A minibinder for a helical patch of shikimate kinase

The site on this shikimate kinase from Flavobacteriales poses a problem of mixed chemistry. Its helices and loops set leucine, alanine, methionine and aromatic side chains next to histidines, arginines and a glutamine, so a binder has to cover nonpolar surface while accommodating the polar groups around it. All structures and binding effects described here are inferred by computation, not observed in experiments.

The target sequence is: MEMCLKVFLTNIQCFECKSMVKQLFLVGYMGAGKTSTAKALSLRTGHPMIDLDEEFERREGISISDLFEQEGEATFRSKESSLLLDIAGCSSFPIVSCGGGIMANRENVQVMKAHGFVVWIDTPFEEILERLRSNPGKRPLLAAMGYPMDEYQLRAHYEHRRADYANSDERIGELTEEALQALANRINRGA

The starting binder, 64 residues long, is: MSNLSPEEKREELRRRLREGIREGRLKTEADRFAYFGELLEELGIDDPEERQAAWSIYWDFFPF

Here is the predicted structure of the unmutated complex.
Amino acid sequence: MEMCLKVFLTNIQCFECKSMVKQLFLVGYMGAGKTSTAKALSLRTGHPMIDLDEEFERREGISISDLFEQEGEATFRSKESSLLLDIAGCSSFPIVSCGGGIMANRENVQVMKAHGFVVWIDTPFEEILERLRSNPGKRPLLAAMGYPMDEYQLRAHYEHRRADYANSDERIGELTEEALQALANRINRGA
Amino acid sequence: MSNLSPEEKREELRRRLREGIREGRLKTEADRFAYFGELLEELGIDDPEERQAAWSIYWDFFPF
Repeated sequence: MEMCLKVFLTNIQCFECKSMVKQLFLVGYMGAGKTSTAKALSLRTGHPMIDLDEEFERREGISISDLFEQEGEATFRSKESSLLLDIAGCSSFPIVSCGGGIMANRENVQVMKAHGFVVWIDTPFEEILERLRSNPGKRPLLAAMGYPMDEYQLRAHYEHRRADYANSDERIGELTEEALQALANRINRGA
Repeated sequence: MSNLSPEEKREELRRRLREGIREGRLKTEADRFAYFGELLEELGIDDPEERQAAWSIYWDFFPF
């Protein structure tokens, strides 16, 4: 098993340990709907999905927000990149929902593009703001900002992040049935 | 001085952020937000477009 992975990872052929499945990486700002999109695709295609933020928290035993507070952003970003490396190319999870800051690291972008197709879920800021006000969750930026949210601070951050997401392979502004089916077809073709 | 041009205000923000870093005053997010909030007040940055531009400068210094 371990020998198979080591030998065949220097070759693009991997039998049952790590297949040649092209993954679909969903990226976008917090509140954009990446995880709900991944779940919809999983249901439509029958392929498993993974949410990297949820998996991170499962492995660490604490929330991302608490890790930021306790160990700082640099520690989180290093561990986030390590988790991405573990999941990239893994045949068990053709559909990957990524954290809002994952595209800020150029090496992460290279890893994702080497193992699949990067799709930016580009939800307008006004819609993001409404969603975050309704359900802020435990997000590091929102925890640091405090409540109520400063709209101008958040909008500037959203716009700052858009430059990172522009490095994606595809942008989806509206998640229509046609867009979902197109993504589903892409996943099935990579299988 | 409240008579600074928008560009002069942006340059002053950058200068004050560098100064705060050198002085060890900007170690936590709470300290950074408080310091920057005071700068916005001091420079009279109230206009929506000015406030968004100012926060863009902040994020250049302290990515998140």

The binder's third helix supplies Pro48, Arg51, Gln52, Trp55 and Trp59, which follow the target helix from Tyr152 to His160, with Arg51 also forming a salt bridge to target Asp150. From the second helix, Glu29 and Phe33 meet the target around Ala144 and Met145. Phe64 ends the binder's C-terminal loop. Each variant is made from the running best and compared with it, and substituted residues always belong to the binder.

Pro48 to Asp, Gln52 to Val and Phe64 to Leu together score above the starting design and become the running best. On the third helix, Asp48 keeps proline's contact with target Tyr152 and adds a hydrogen bond to it, while Val52 extends its position's contacts from Arg155 and Ala156 to the same tyrosine. Leu64 trades target Pro140 for Ala144, still touches Phe68 and Leu141, and retains backbone hydrogen bonds to His157 and Arg161. Fuller coverage of the tyrosine may contribute, but the three substitutions cannot be credited separately.

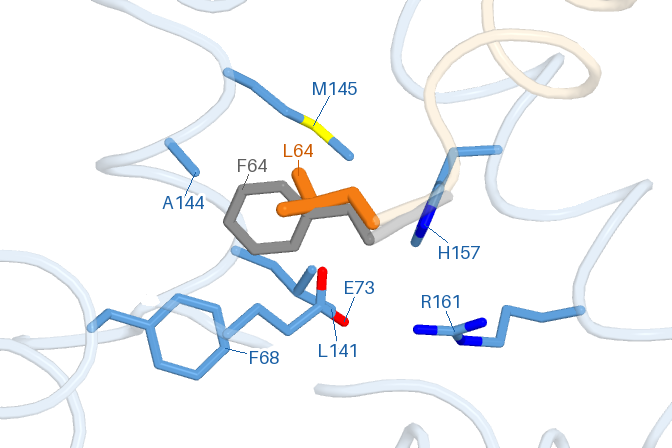
Phe64 to Leu near target Phe68, Leu141, Ala144, His157 and Arg161, with the old side chain gray, the new one orange and target residues blue. Dashes in these pictures mark polar contacts in a single prediction; the text follows the consensus of the predictions, so the two can differ.

Leu13 to Ile is predicted to be harmless but no improvement, and the running best stays. Neither side chain makes lasting contact with the target from this position in the first helix, so exchanging one hydrophobic isomer for another presumably matters little.

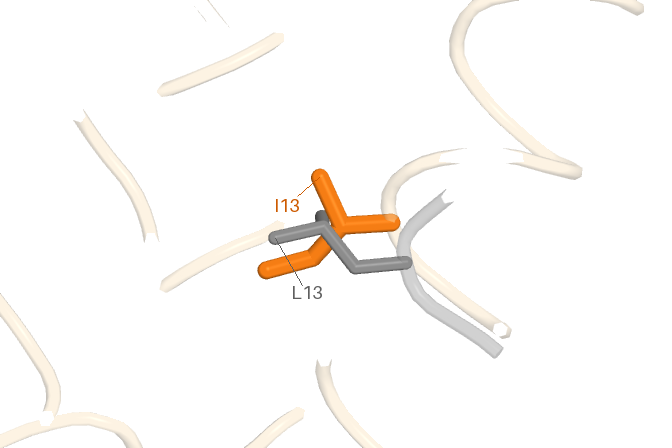
Leu13 to Ile, with no target residue near enough to be drawn.

Val52 to Leu with Pro63 to Ile scores about level with the running best and is not carried forward. Leu52 keeps target Arg155 and Ala156 but loses Tyr152. In the terminal loop, Pro63 only grazes target Glu73, whereas Ile63 lies against His157, His160 and Arg161; its neighbor Leu64 lets go of Leu141. Gains and losses may cancel.

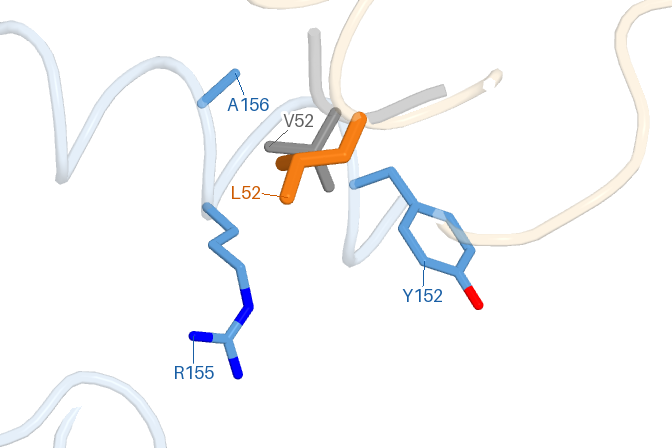
Val52 to Leu beside target Tyr152, Arg155 and Ala156.

Glu29 to Lys with Arg51 to Leu is predicted to boost binding, and the pair joins the running best. Glu29 hardly reaches target Ala144, but Lys29 hydrogen bonds to the backbone of Ala143 and Ala144. Carbonyls near a helix end often lack partners, and lysine can donate to them where glutamate cannot. Arg51 has by now lost its salt bridge and simply rests against target Tyr152, as leucine also does. Either substitution could account for the gain.

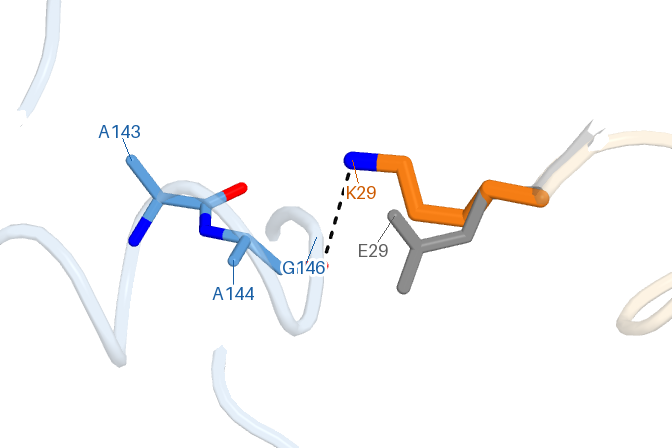
Glu29 to Lys beside target Ala143, Ala144 and Gly146.

Pro63 to Ser scores far below the running best and is discarded. The calculation cannot place this binder reliably, and proline's faint contact with target Glu73 does not explain why. Since isoleucine was tolerated here in an earlier variant, proline itself seems dispensable; a small polar residue may leave the terminal loop too mobile.

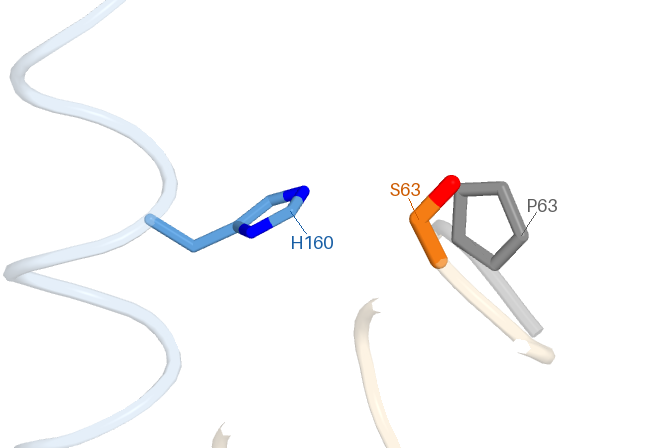
Pro63 to Ser near target His160.

Lys29 to Glu, Val52 to Asn and Leu64 to Met are together strongly disfavored by the calculation and are dropped. No dependable binding arrangement emerges. Glutamate cannot donate lysine's hydrogen bonds to the target backbone, asparagine puts a polar amide where valine covers Tyr152 and Ala156, and methionine is a more flexible partner for Leu141 and Ala144. Earlier designs bind in the model with Glu29, so that reversal alone seems an unlikely explanation.

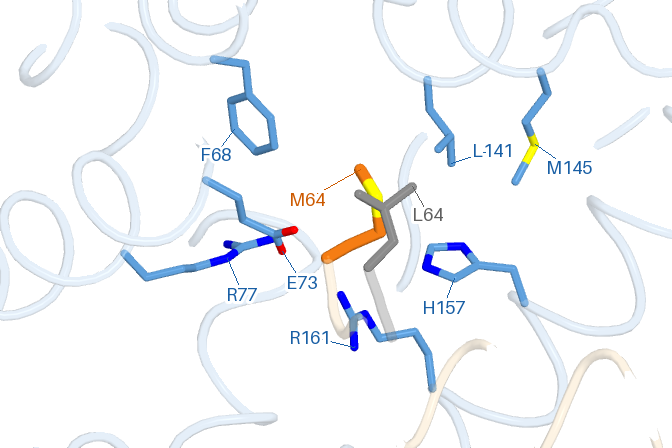
Leu64 to Met among target Phe68, Leu141, Met145, His157 and Arg161.

Phe33 to Tyr is predicted to be helpful and enters the running best. The ring on the second helix still lies against target Met145, and the residue now also hydrogen bonds to the Met145 backbone and to Gln153. Because the only difference is a hydroxyl, the likely explanation is that it finds polar partners at the edge of a nonpolar contact without disturbing that contact.

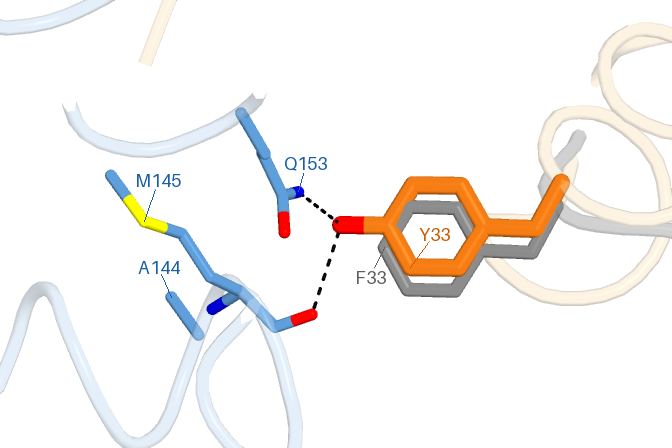
Phe33 to Tyr beside target Ala144, Met145 and Gln153.

Leu51 to Phe is predicted to diminish binding sharply and is not kept. Both side chains touch target Tyr152, so the contacts do not account for the drop. A rigid ring may fit this spot less well than the more adaptable leucine or the original arginine.

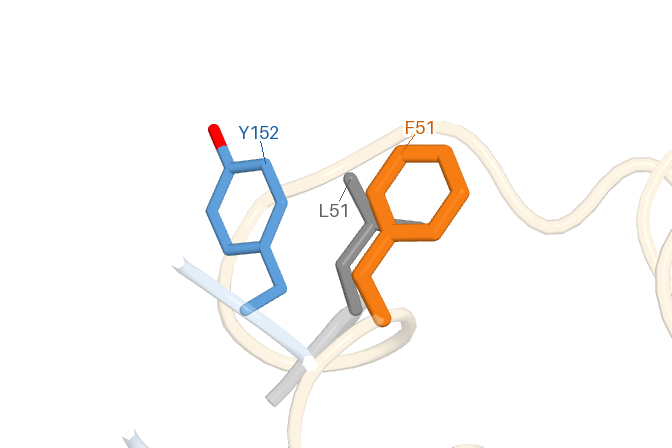
Leu51 to Phe beside target Tyr152.

Lys29 to Pro, Trp55 to Ser and Trp59 to Phe score far below the running best, which stands. The position of the binder becomes uncertain. Proline cannot replace lysine's bond to the target Ala144 backbone and may distort the second helix. Serine removes the broad ring that covers Tyr152 and Gln153, and phenylalanine lacks the indole NH with which Trp59 can bond to the Gln153 backbone. Any of these could be costly.

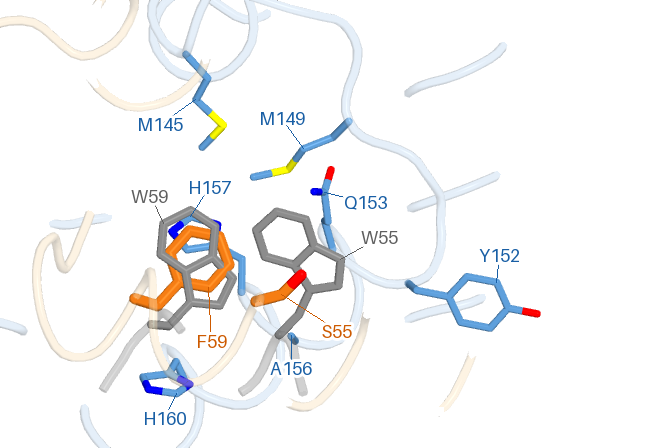
Trp59 to Phe and Trp55 to Ser, facing target Met145, Tyr152, Gln153, Ala156, His157 and His160.

The combination of Lys29 to Arg, Leu51 to Glu and Leu64 to Phe is predicted to be very harmful and is set aside. With no trustworthy model of the complex, the new contacts are unknown. Arginine can still donate hydrogen bonds, but Glu51 brings a negative charge to target Tyr152, close to Asp150, and Phe64 adds bulk where leucine meets Leu141, Ala144 and Met145. The result cannot be assigned to one substitution.

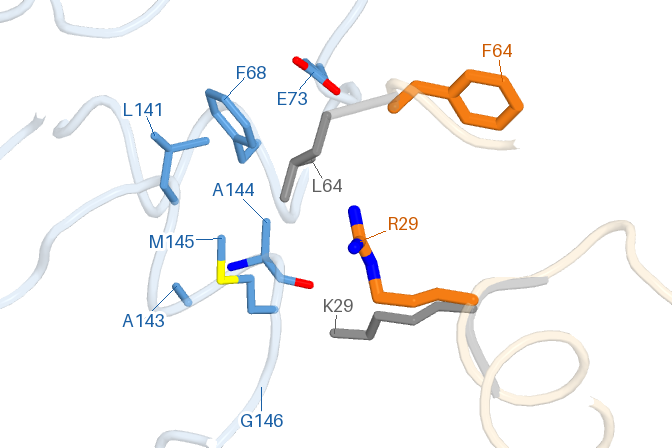
Leu64 to Phe and Lys29 to Arg, overlaid on the earlier design's pose, near target Phe68, Leu141, Ala143, Ala144 and Met145.

Leu51 to Trp with Leu64 to Phe is heavily disfavored and goes no further. The calculation again fails to settle on a binding mode. Phe64 was accommodated in the starting design, and a ring at position 51 has already scored poorly by itself, so tryptophan next to target Tyr152 is the stronger suspect, though it is not isolated.

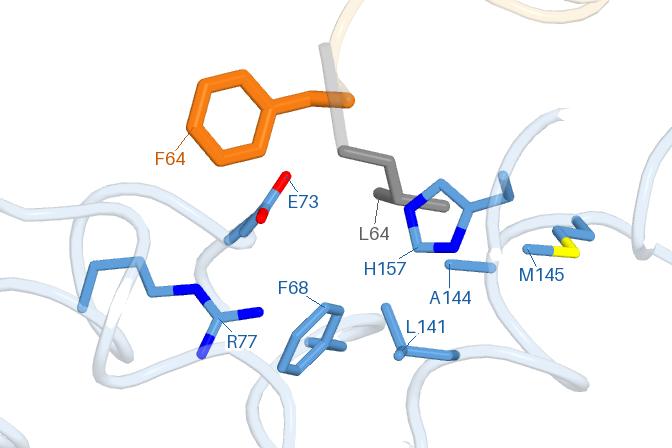
Leu64 to Phe, superimposed on the earlier design's pose, among target Phe68, Leu141, Ala144, Met145 and His157.

Ser56 to Asp is predicted to diminish binding greatly and is rejected. The serine, on the third helix, only brushes target Ala156 and His160, yet the variant has no reliable placement. Light contact need not mean spare room: a larger, charged side chain may be hard to fit and keep hydrated where the two helices approach.

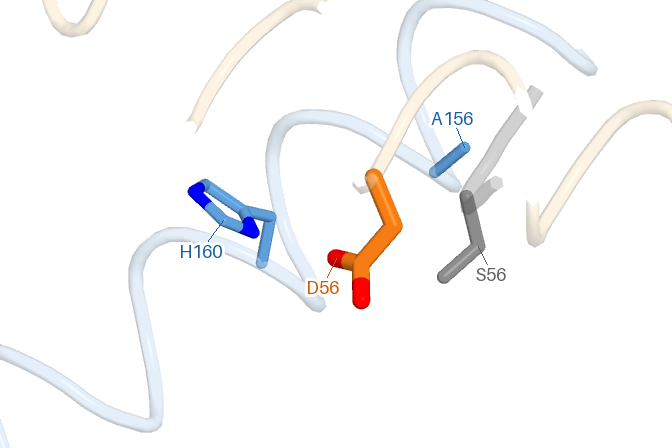
Ser56 to Asp beside target Ala156 and His160.

Trp59 to His scores far below the running best, so tryptophan stays. Trp59 spans target Met145, Gln153, Ala156, His157 and His160 and hydrogen bonds to the Gln153 backbone. The smaller histidine touches and bonds to Gln153 alone. Binder Asp60 also loses its hydrogen bond to His160, and the Leu64 backbone loses those to His157 and Arg161. This suggests that the indole both fills the center of the site and positions the end of the binder.

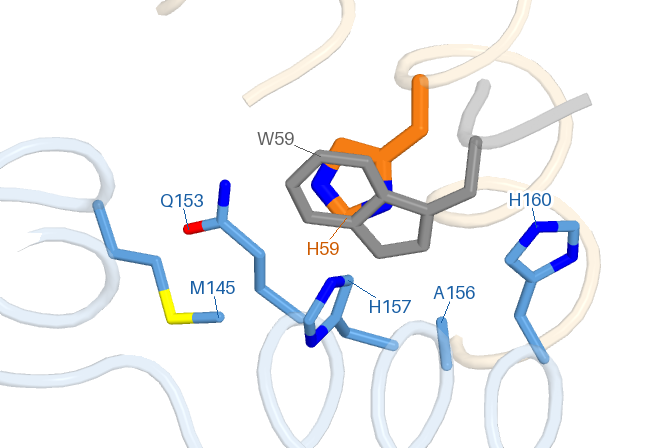
Trp59 to His among target Met145, Gln153, Ala156, His157 and His160.

Leu51 to Arg, Ser56 to Thr and Leu64 to Asn are predicted to be very harmful together and are not adopted. The complex is too uncertain to yield contacts. Arg51 has been accommodated before, which points toward the other two: threonine adds a branch near target Ala156 and His160, and asparagine offers a polar group to the nonpolar Leu141, Ala144 and Met145.

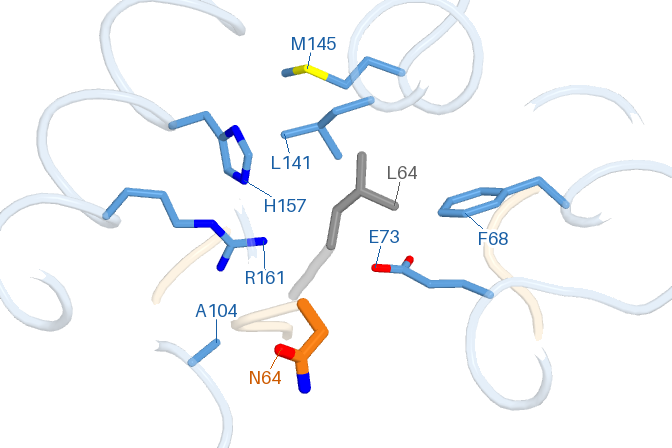
Leu64 to Asn near target Phe68, Leu141, Met145, His157 and Arg161.

Leu51 to Arg, Val52 to Leu and Trp59 to Phe are strongly disfavored, leaving the running best unchanged. Arg51 restores the salt bridge with target Asp150, while Leu52 again loses Tyr152. Phe59 keeps much of tryptophan's footprint but gives up Met145 and the bond to the Gln153 backbone, and the Leu64 backbone no longer bonds to His157. Loss of the indole is a plausible cause, given the histidine result, and the salt bridge does not rescue this combination.

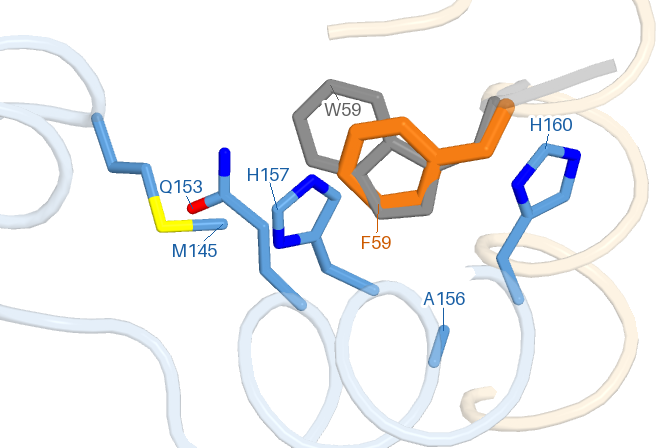
Trp59 to Phe facing target Met145, Gln153, Ala156, His157 and His160.

Tyr33 to Phe, Trp55 to Ser and Leu64 to Ala score far below the running best and are abandoned. No convincing complex is predicted. Each removes something: the hydroxyl that bonds to target Met145 and Gln153, the ring over Tyr152 and Gln153, and most of the side chain that meets Leu141. Only the hydroxyl's value has been isolated.

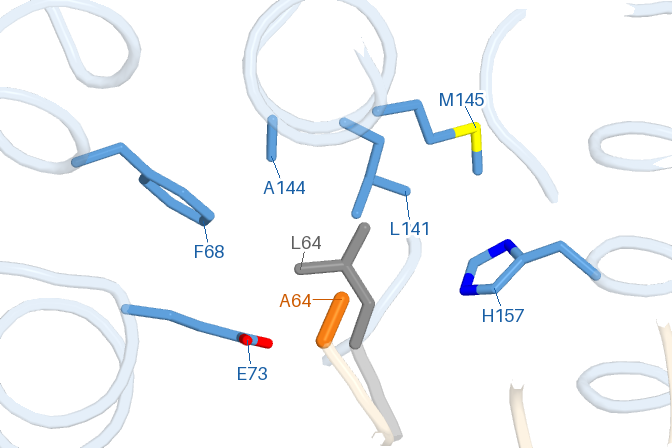
Leu64 to Ala, placed on the earlier design's pose, near target Phe68, Leu141, Ala144 and Met145.

Lys29 to Arg is predicted to boost binding and becomes the running best. At this stage lysine bonds only to the backbone of target Ala144. Arginine bonds to the backbone of both Ala143 and Ala144 and also lies against Ala144 and Met145, probably because its flat guanidinium offers more donors and more surface. The earlier poor result with Arg29 therefore likely came from Glu51, Phe64 or the combination.

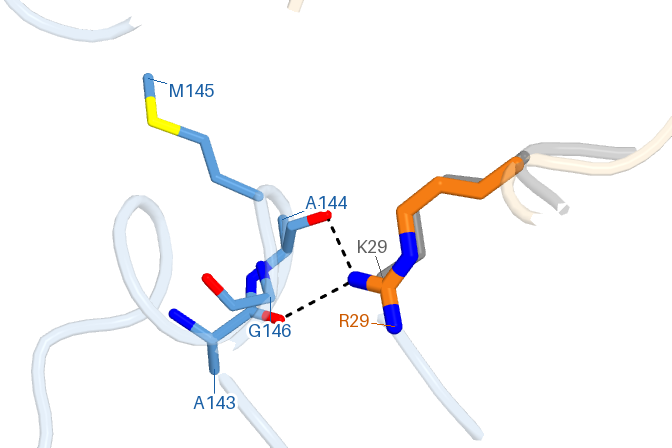
Lys29 to Arg beside target Ala143, Ala144, Met145 and Gly146.

This variant is the best overall, scoring far above the start with a confidently predicted interface. It carries Arg29, Tyr33, Asp48, Leu51, Val52 and Leu64.

Its sequence is: MSNLSPEEKREELRRRLREGIREGRLKTRADRYAYFGELLEELGIDDDEELVAAWSIYWDFFPL

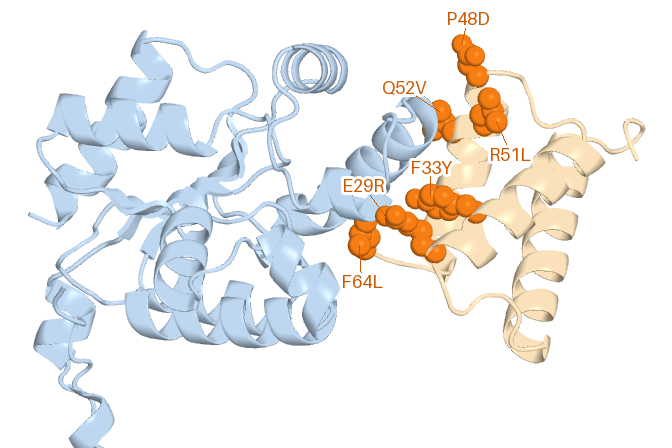
The final complex, with the target pale blue, the binder pale orange and side chains that differ from the start as orange spheres.

The predictions favor a nonpolar core edged with hydrogen bonds. The clearest preferences, each from a single substitution, are tryptophan at binder position 59 between target Met145 and His160, tyrosine at 33 to reach Met145 and Gln153, and arginine at 29 for the Ala143 and Ala144 backbone. Binder Asp48, Leu51, Val52 and Trp55 surround target Tyr152, and Leu64 covers Leu141, Ala144 and Met145 while its backbone bonds to His157 and Arg161; the support for these choices comes mostly from combined substitutions.

The calculations argue against aromatic rings at binder position 51, a smaller ring at 59, aspartate in place of the small Ser56, and serine at 63. More tentatively, they disfavor shrinking Trp55 or making position 64 small or polar.